Side-chain replacements in a nanobody against a Campylobacter 4'-phosphopantetheinyl transferase

The surface covered by the nanobody was built mostly from helices, with loops and short stretches of strand completing it, and it mixed aromatic side chains with charged ones. It belonged to a Campylobacter protein of the 4'-phosphopantetheinyl transferase family. All structures and binding effects described here were predicted by computation, and none was measured in a laboratory.

Target sequence: MIKYHFITQLSHSNNHAILAISTKFIGVDLELIKNRNFDIHMEYCFSNHQIFRVENLDNKLIEFYKIWTLKEAQIKLLNLGFYAIEKVGDEDLMNYSDIIESDDMKFIYTAVTF

Starting nanobody sequence: QWQLVESGGGLVQAGGSLRLSCTASGFTQRIPLMGWYRQTAGNEREWVAFILLDGFESYADSVKGRFTISRDNAKNTVYLQMNSLKPEDTAVYYCATIVRRSPTSREYVEYWGQGTPVTVSS

The predicted pose of the binder on its target:
Amino acid sequence: MIKYHFITQLSHSNNHAILAISTKFIGVDLELIKNRNFDIHMEYCFSNHQIFRVENLDNKLIEFYKIWTLKEAQIKLLNLGFYAIEKVGDEDLMNYSDIIESDDMKFIYTAVTF
Amino acid sequence: QWQLVESGGGLVQAGGSLRLSCTASGFTQRIPLMGWYRQTAGNEREWVAFILLDGFESYADSVKGRFTISRDNAKNTVYLQMNSLKPEDTAVYYCATIVRRSPTSREYVEYWGQGTPVTVSS
């Protein structure tokens, strides 16, 4: 008999949630897209390459949140400490991001697996 | 010499609340990230929440909606308000911070408090 093992991961933001169900280890993160000053995130949490991507793409806000949710999803997947925040957030692992609009709010979610 | 001094742990019934605090002293740099981990016996530490210098908050999904992190930058103090506590929240809670290895480095060092035990009885 073949047994299937499922892993579930949940992420919440602003009365919204995403549930990932997978046969592989998975990390997910859901965030409300909100226009704010990101100077602290960029200075302390982003690598030079990631800063360059945000500053040089047309939709800086969306690119910021793609990288941010990717970082948080990878930290969850890999069970990393806070020291790793600058070192993660690249597309080295399988990942998927999408934008959801609900209740006049925009959310982005990112899922990462090996 | 740096110190992280935690307080506020204890015994509480399920459904109850506790407020943890952690004061950082002796750090010569701004502390961009302060937060909390927790650990049960025989398991790895898991992050609970962190807060950035500008007030941006992030939470583990198991505590979202029940826990609130905040910081007072003038006091270098981080707080964790824990509401609607469950027996599975029972753990030793550790304050954690990161700072750059040096002012010009992009490498970070993570510092830990001694931990404060929290027990949630059913």
């Amino acid at each position: 008999m073949i047994k299937y093992h499922f892993i579930t991961q949940l992420s919440h933001s602003n009365n919204h949630a995403i549930l990932a169900i997978s046969t592989k280890f998975i990390g997910v993160d859901l965030e409300l897209i909100k226009n704010r000053n990101f100077d602290i995130h960029m200075e302390y949490c982003f690598s030079n390459h990631q800063i360059f991507r945000v500053e040089n793409l047309d939709n800086k806000l969306i690119e910021f949140y793609k990288i941010w949710t990717l970082k948080e999803a990878q930290i969850k997947l890999l069970n990393l400490g806070f020291y790793a925040i600058e070192k993660v957030g690249d597309e080295d692992l399988m990942n998927y991001s999408d934008i959801i609009e609900s209740d006049d709010m925009k959310f982005i979610y990112t899922a990462v697996t090996f | 010499q740096w110190q992280l001094v935690e307080s506020g742990g204890g015994l509480v019934q399920a459904g109850g609340s506790l407020r943890l605090s952690c004061t950082a002293s002796g750090f010569t740099q701004r502390i961009p990230l302060m937060g909390w981990y927790r650990q049960t016996a025989g398991n790895e530490r898991e992050w609970v929440a962190f807060i950035l210098l500008d007030g941006f908050e992030s939470y583990a999904d198991s505590v979202k909606g029940r826990f609130t992190i905040s910081r007072d930058n003038a006091k270098n103090t981080v707080y964790l308000q824990m509401n609607s506590l469950k027996p599975e929240d029972t753990a030793v809670y550790y304050c954690a911070t990161i700072v750059r290895r040096s002012p010009t480095s992009r490498e970070y060092v993570e510092y830990w408090g001694q931990g404060t035990p929290v027990t949630v009885s059913s």

Residues are numbered sequentially along each chain, without an antibody numbering scheme. In the starting model, target Phe82 was surrounded by the nanobody's Leu33, Tyr37, Trp47, Phe50, Ala96 and Ile98. Target Tyr44 met two of the binding loops, CDR1 and CDR3, while CDR2 lay across target Arg36, Ile40, His41 and Trp68. Each step was compared with its parent, the best design up to that point.

In the first step, Q29G/P32K sharply decreased predicted affinity. In the parent's CDR1, Pro32 rested on target Tyr44, whereas Gln29 had no steady partner. The variant could not be placed reliably on the target, so its contacts were unknown. Exchanging a rigid ring for a long, charged chain may have hurt, but glycine could also have loosened the loop.

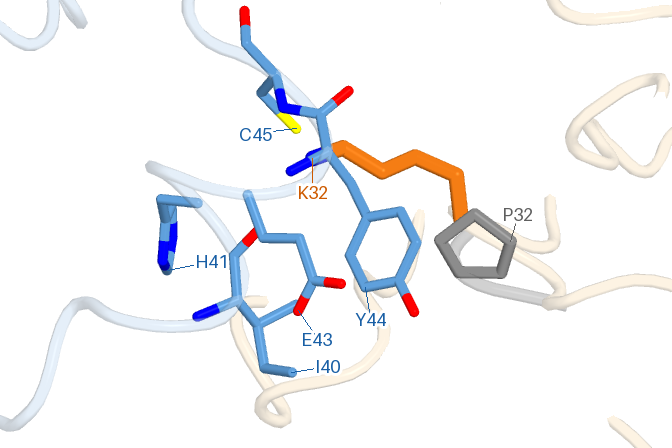
P32K laid onto the parent's pose, with the old side chain in gray, the new one in orange and target residues, including Ile40 and Tyr44, in blue. Only one of the repeated predictions is pictured each time, with dashes for its possible hydrogen bonds; the description keeps to bonds found in a majority of the models.

Predicted affinity was also far lower with L53S/Y108H, which gave no dependable pose. Leu53 of CDR2 had packed against target Ile40. Tyr108 of CDR3 had lain against target Tyr44 and Glu86 and formed a hydrogen bond to the Tyr44 backbone. Both replacements reduced nonpolar surface, and their effects could not be separated.

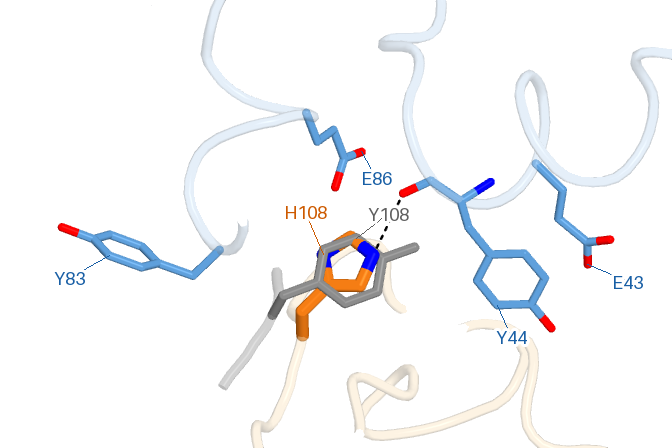
Y108H with target Glu43, Tyr44, Tyr83 and Glu86.

D54A/Y108I was predicted to destabilize the complex greatly. The nanobody's Asp54 had formed a salt bridge with target Arg36 and touched target Ile40. Alanine cannot pair with a charge, and isoleucine lacks the tyrosine hydroxyl, but the variant's placement was too uncertain to show whether either loss mattered.

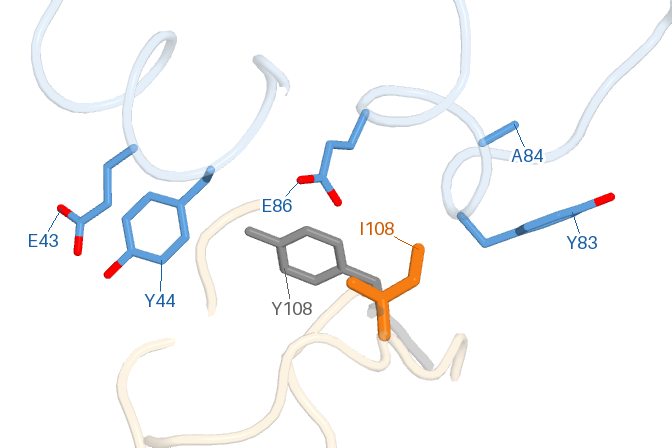
Y108I laid onto the parent's pose, near target Tyr44, Tyr83 and Glu86.

With I98Y/R106K, predicted affinity decreased. In the parent's CDR3, Ile98 packed against target Phe82 and Tyr83, while Arg106 made a salt bridge to target Glu86 and a hydrogen bond to the backbone of target Phe46. No trustworthy pose emerged. Tyrosine may have crowded the aromatic pair, or lysine may have kept the charge of arginine without matching its reach.

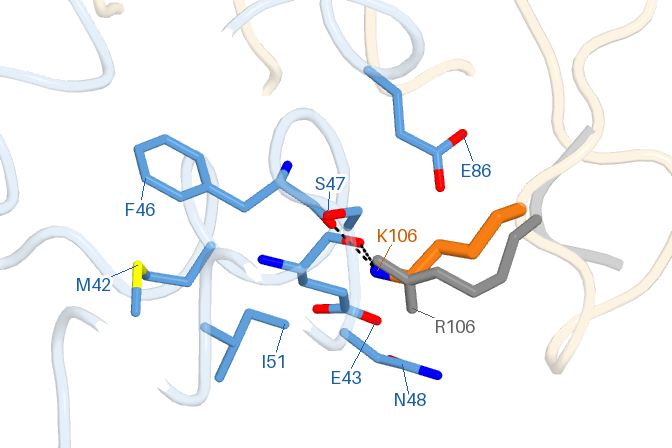
R106K among target residues including Glu43, Phe46 and Glu86.

The single replacement F56V made predicted affinity much lower. Phe56 of CDR2 had spread its ring against target Arg36, His41 and Trp68, all of which offer flat faces for packing. The variant had no reliable placement, but a short, branched, nonpolar side chain could probably neither span these residues nor bond to their polar groups.

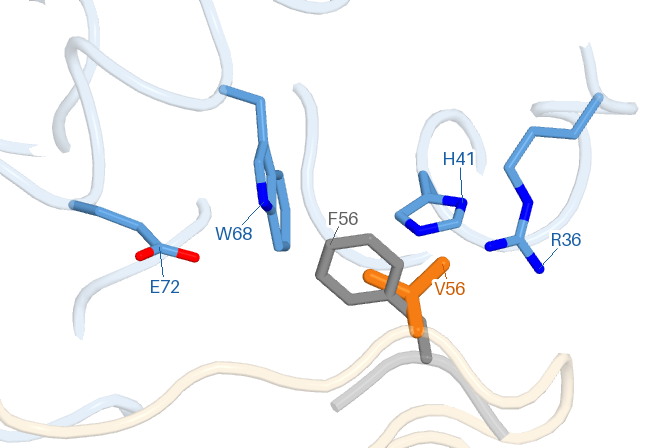
F56V with target Arg36, His41, Trp68 and Glu72.

R106S brought a large decrease in predicted affinity and left the pose unresolved. Serine is uncharged and presumably too short to reach target Glu86 or the Phe46 backbone. In this parent, the arginine appeared to help hold CDR3 against the target.

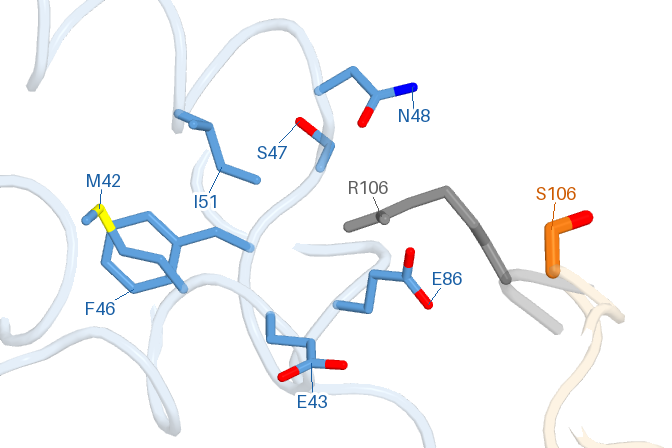
R106S near target Glu43, Phe46 and Glu86.

For L53E/Y108W, predicted affinity was far lower than for the parent. Glutamate put a charge where leucine had met the nonpolar target Ile40, and tryptophan put a larger ring where tyrosine had fitted beside target Tyr44. Either could have been responsible, and there was no credible pose to inspect.

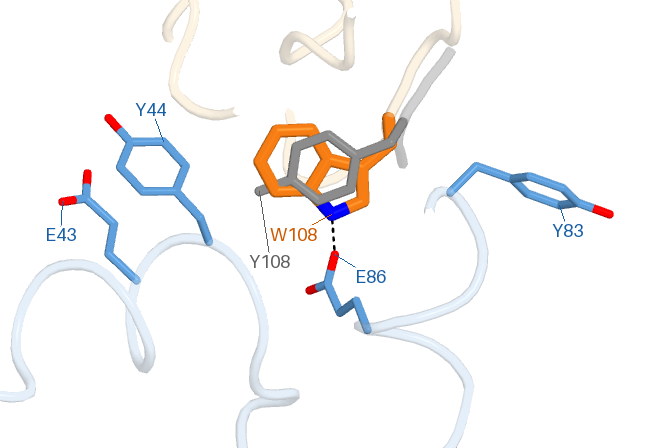
Y108W beside target Glu43, Tyr44, Tyr83 and Glu86.

L33V/E110M was predicted to destabilize the complex severely. The nanobody's Leu33 had touched target Phe82, and its Glu110 had bonded to the Phe82 backbone while lying against target Tyr83. The new contacts could not be established, but a shorter side chain and a lost carboxylate may have weakened the same patch from two sides. The starting design remained the parent.

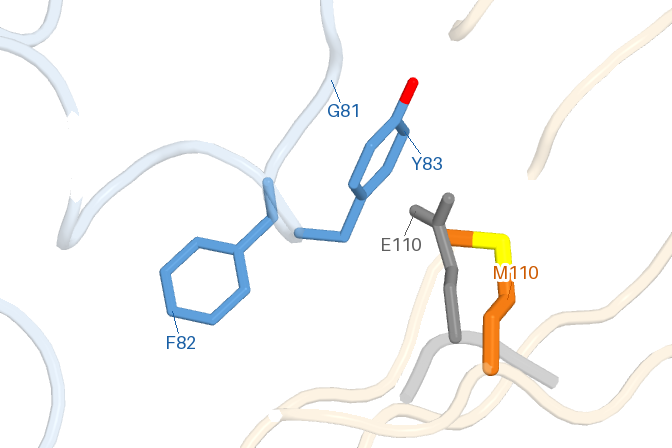
E110M with target Gly81, Phe82 and Tyr83.

L33I increased predicted affinity and was carried forward. Like leucine, isoleucine packed against target Phe82 from CDR1, but the surrounding contacts shifted. The nanobody's Ser58 now touched Phe82, its Tyr37 and Trp47 ceased to pack there, and its Phe50 left target Trp68. In CDR3, Arg100 gained a salt bridge to target Glu86. Because the two side chains are isomers, the benefit probably came from shape, with the branch moved closer to the backbone.

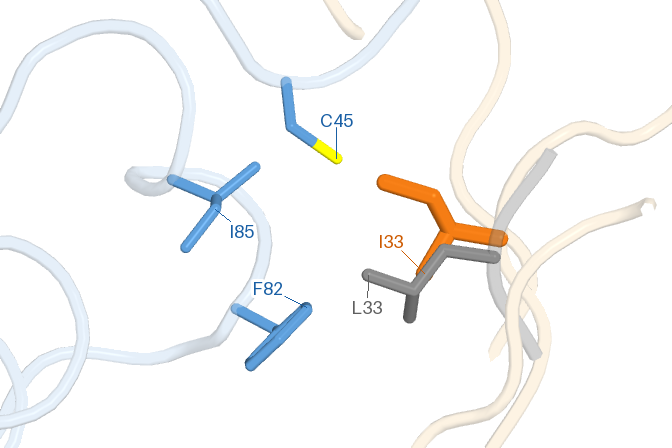
L33I with target Cys45, Phe82 and Ile85.

On this new parent, R30L lowered predicted affinity. Both arginine and leucine at this CDR1 position only grazed target Tyr44, so direct contacts did not explain the result. Elsewhere, the nanobody's Arg100 switched its salt bridge from target Glu86 to Glu43, and its Asp61 lost a hydrogen bond to the backbone of target His12.

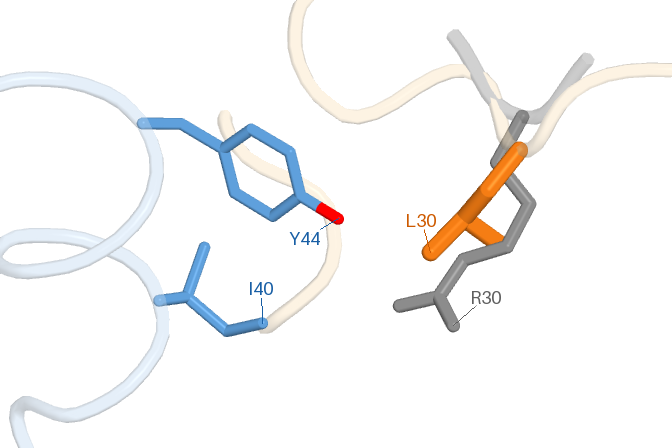
R30L near target Ile40 and Tyr44.

Predicted affinity decreased steeply with F56E/R100H. The new Glu56 still touched target Arg36 and His41 and formed a salt bridge with the arginine, but it lost target Trp68. The new His100 packed against target Tyr44, giving up the bonds to target Glu86 and the Glu43 backbone. Framework hydrogen bonds to target Asn79 and His12 also disappeared. The added salt bridge apparently did not repay these losses.

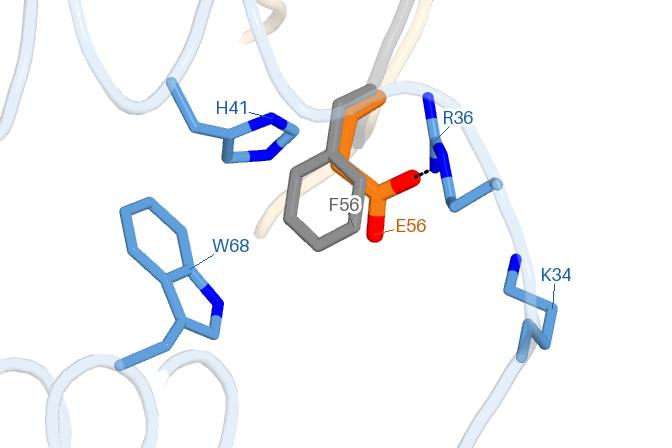
F56E with target Lys34, Arg36, His41 and Trp68.

P32M alone gave a much lower predicted affinity. Proline had sat against target Tyr44, and the methionine variant found no convincing pose. Since methionine is also nonpolar, the result suggested that proline contributed through its compact shape or its restraint of the CDR1 backbone.

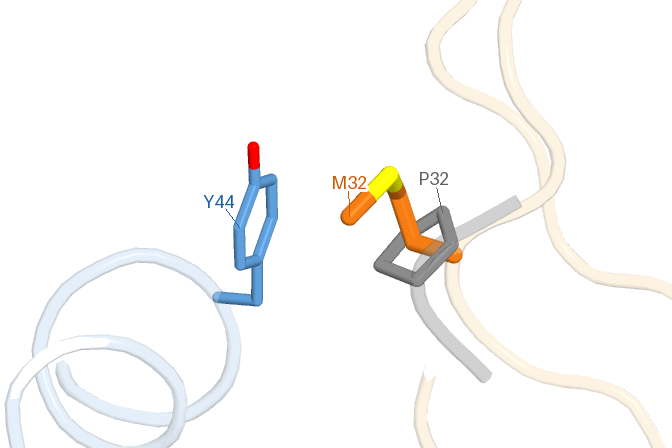
P32M beside target Tyr44.

D54R/I98A was predicted to destabilize the complex strongly, and its pose was uncertain. In this parent, Asp54 touched target Ile40, and Ile98 touched target Phe82 and Tyr83. Arginine may have been repelled by the nearby target Arg36, although this step could not distinguish that effect from the shortening at nanobody position 98.

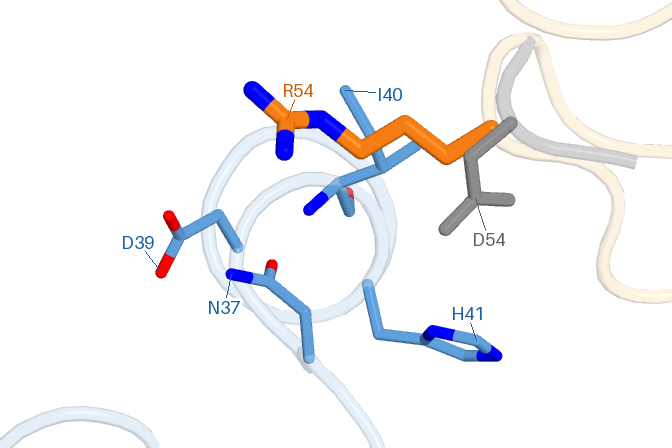
D54R laid onto the parent's pose, with target Asn37, Asp39, Ile40 and His41.

With R100Y/Y108L, predicted affinity was higher, and both replacements joined L33I in the parent. Tyr100 kept the hydrogen bond that arginine had made to the backbone of target Glu43 and added packing against target Tyr44. Leu108 lost the hydrogen bond to the Tyr44 backbone and only brushed the target. Nanobody positions 100 and 106 both lost their salt bridges to target Glu86, and Arg106 also released target Phe46. Aromatic packing may have outweighed these losses, but neither replacement was tested alone.

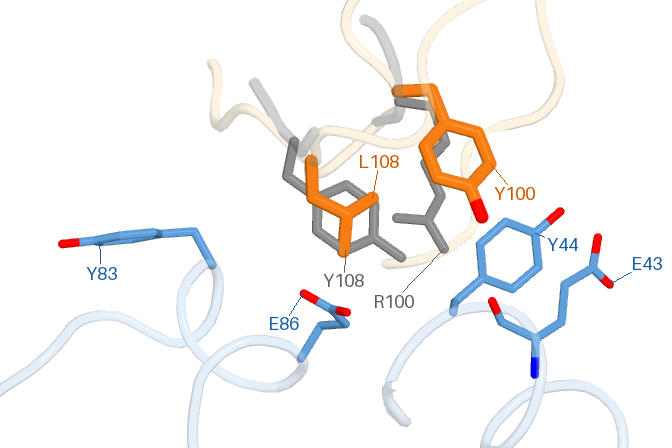
R100Y/Y108L with target Glu43, Tyr44, Tyr83 and Glu86.

P32V greatly decreased predicted affinity. Valine packed against target Tyr44 as proline had, and nothing was lost elsewhere, so the contacts offered no explanation. As with methionine, a role for proline in shaping the loop was a plausible inference.

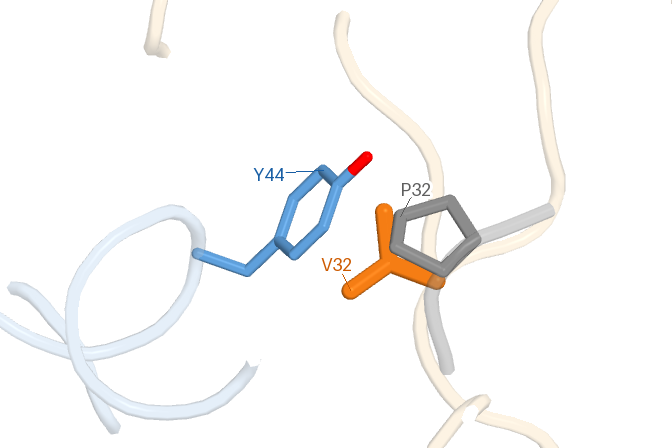
P32V beside target Tyr44.

F56D/L108M left predicted affinity essentially unchanged, and the parent was retained. The new Asp56 lost target Trp68 but stayed against target Arg36 and His41, adding a salt bridge to the first and a hydrogen bond to the second. Met108, like leucine, scarcely reached the target. Polar bonds may therefore have substituted for the packing of the ring.

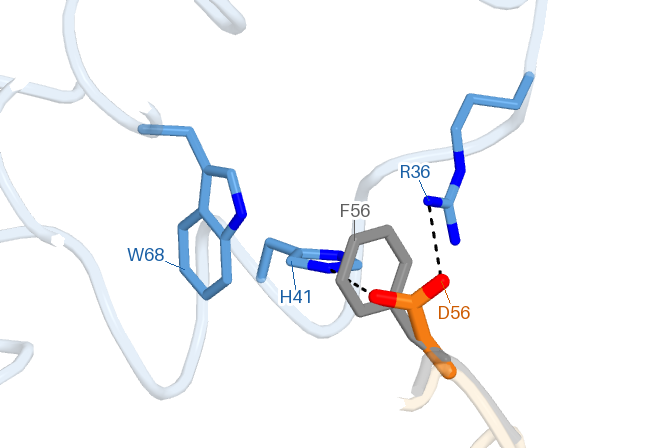
F56D with target Arg36, His41 and Trp68.

F56Y/I98A was predicted to stabilize the complex, and both replacements were kept. Tyr56 preserved the ring contacts with target Arg36, His41 and Trp68 and added hydrogen bonds to target Glu31 and Trp68. Ala98 still touched target Phe82 but no longer reached Tyr83. The nanobody's Arg30, Tyr37 and Trp47 gained packing against target Tyr44, Phe82 and Ile75, respectively, while its Ser58 left Phe82. The new hydroxyl offered a likely explanation, although the smaller alanine may also have let the surfaces settle together.

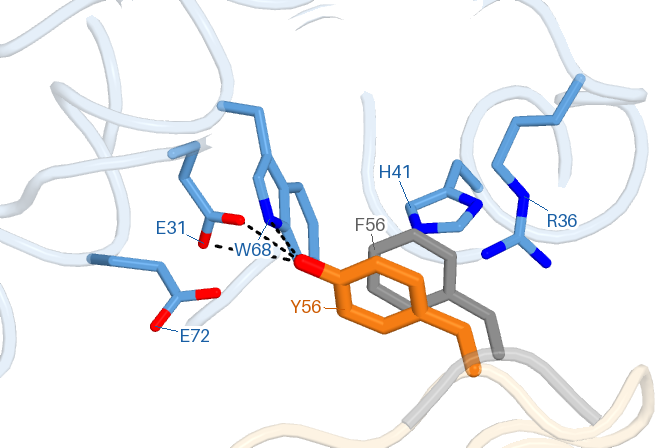
F56Y with target Glu31, Arg36, His41, Trp68 and Glu72.

The best design of the series thus carried L33I/F56Y/I98A/R100Y/Y108L. Its predicted affinity was far higher than that of the start, and its interface was modelled with moderate confidence.

Final nanobody sequence: QWQLVESGGGLVQAGGSLRLSCTASGFTQRIPIMGWYRQTAGNEREWVAFILLDGYESYADSVKGRFTISRDNAKNTVYLQMNSLKPEDTAVYYCATAVYRSPTSRELVEYWGQGTPVTVSS

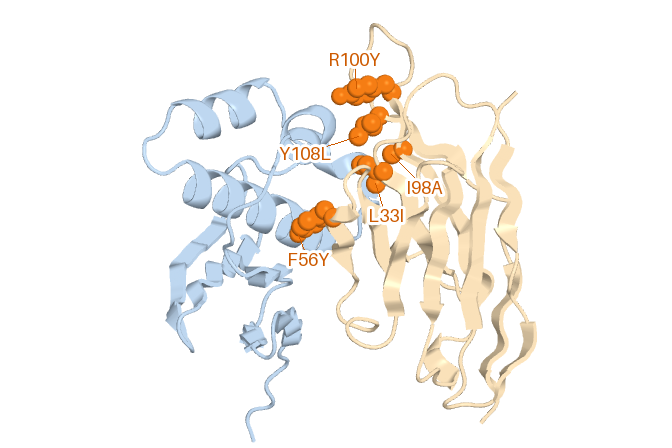
The whole final complex, with the target in pale blue, the nanobody in pale orange and the side chains that differ from the start as orange spheres.

Taken together, the predictions favored a binder that enclosed target Phe82 in a nonpolar cradle, formed here by Ile33, Tyr37, Phe50, Ala96 and Ala98. Isoleucine was preferred to leucine at position 33, while position 98 could be small. Against target Tyr44, they favored proline at nanobody position 32 and tyrosine at 100, the latter paired with leucine at 108. At position 56, the best design used a ring with a hydroxyl, which combined packing on target Arg36, His41 and Trp68 with hydrogen bonding. The nanobody's Leu52, Leu53 and Asp54 covered target Ile40, with the aspartate also pairing with target Arg36. Its framework residues Glu44, Asp61 and Lys64 supplied further polar contacts.

The predictions disfavored replacing the nanobody's Pro32, and they disfavored valine at 56, leucine at 30 and, in the starting design, serine at 106. Polar residues at 53 and the removal of Asp54 or Glu110 also accompanied large decreases in predicted affinity, but always alongside a second replacement, so the case for avoiding them was less certain.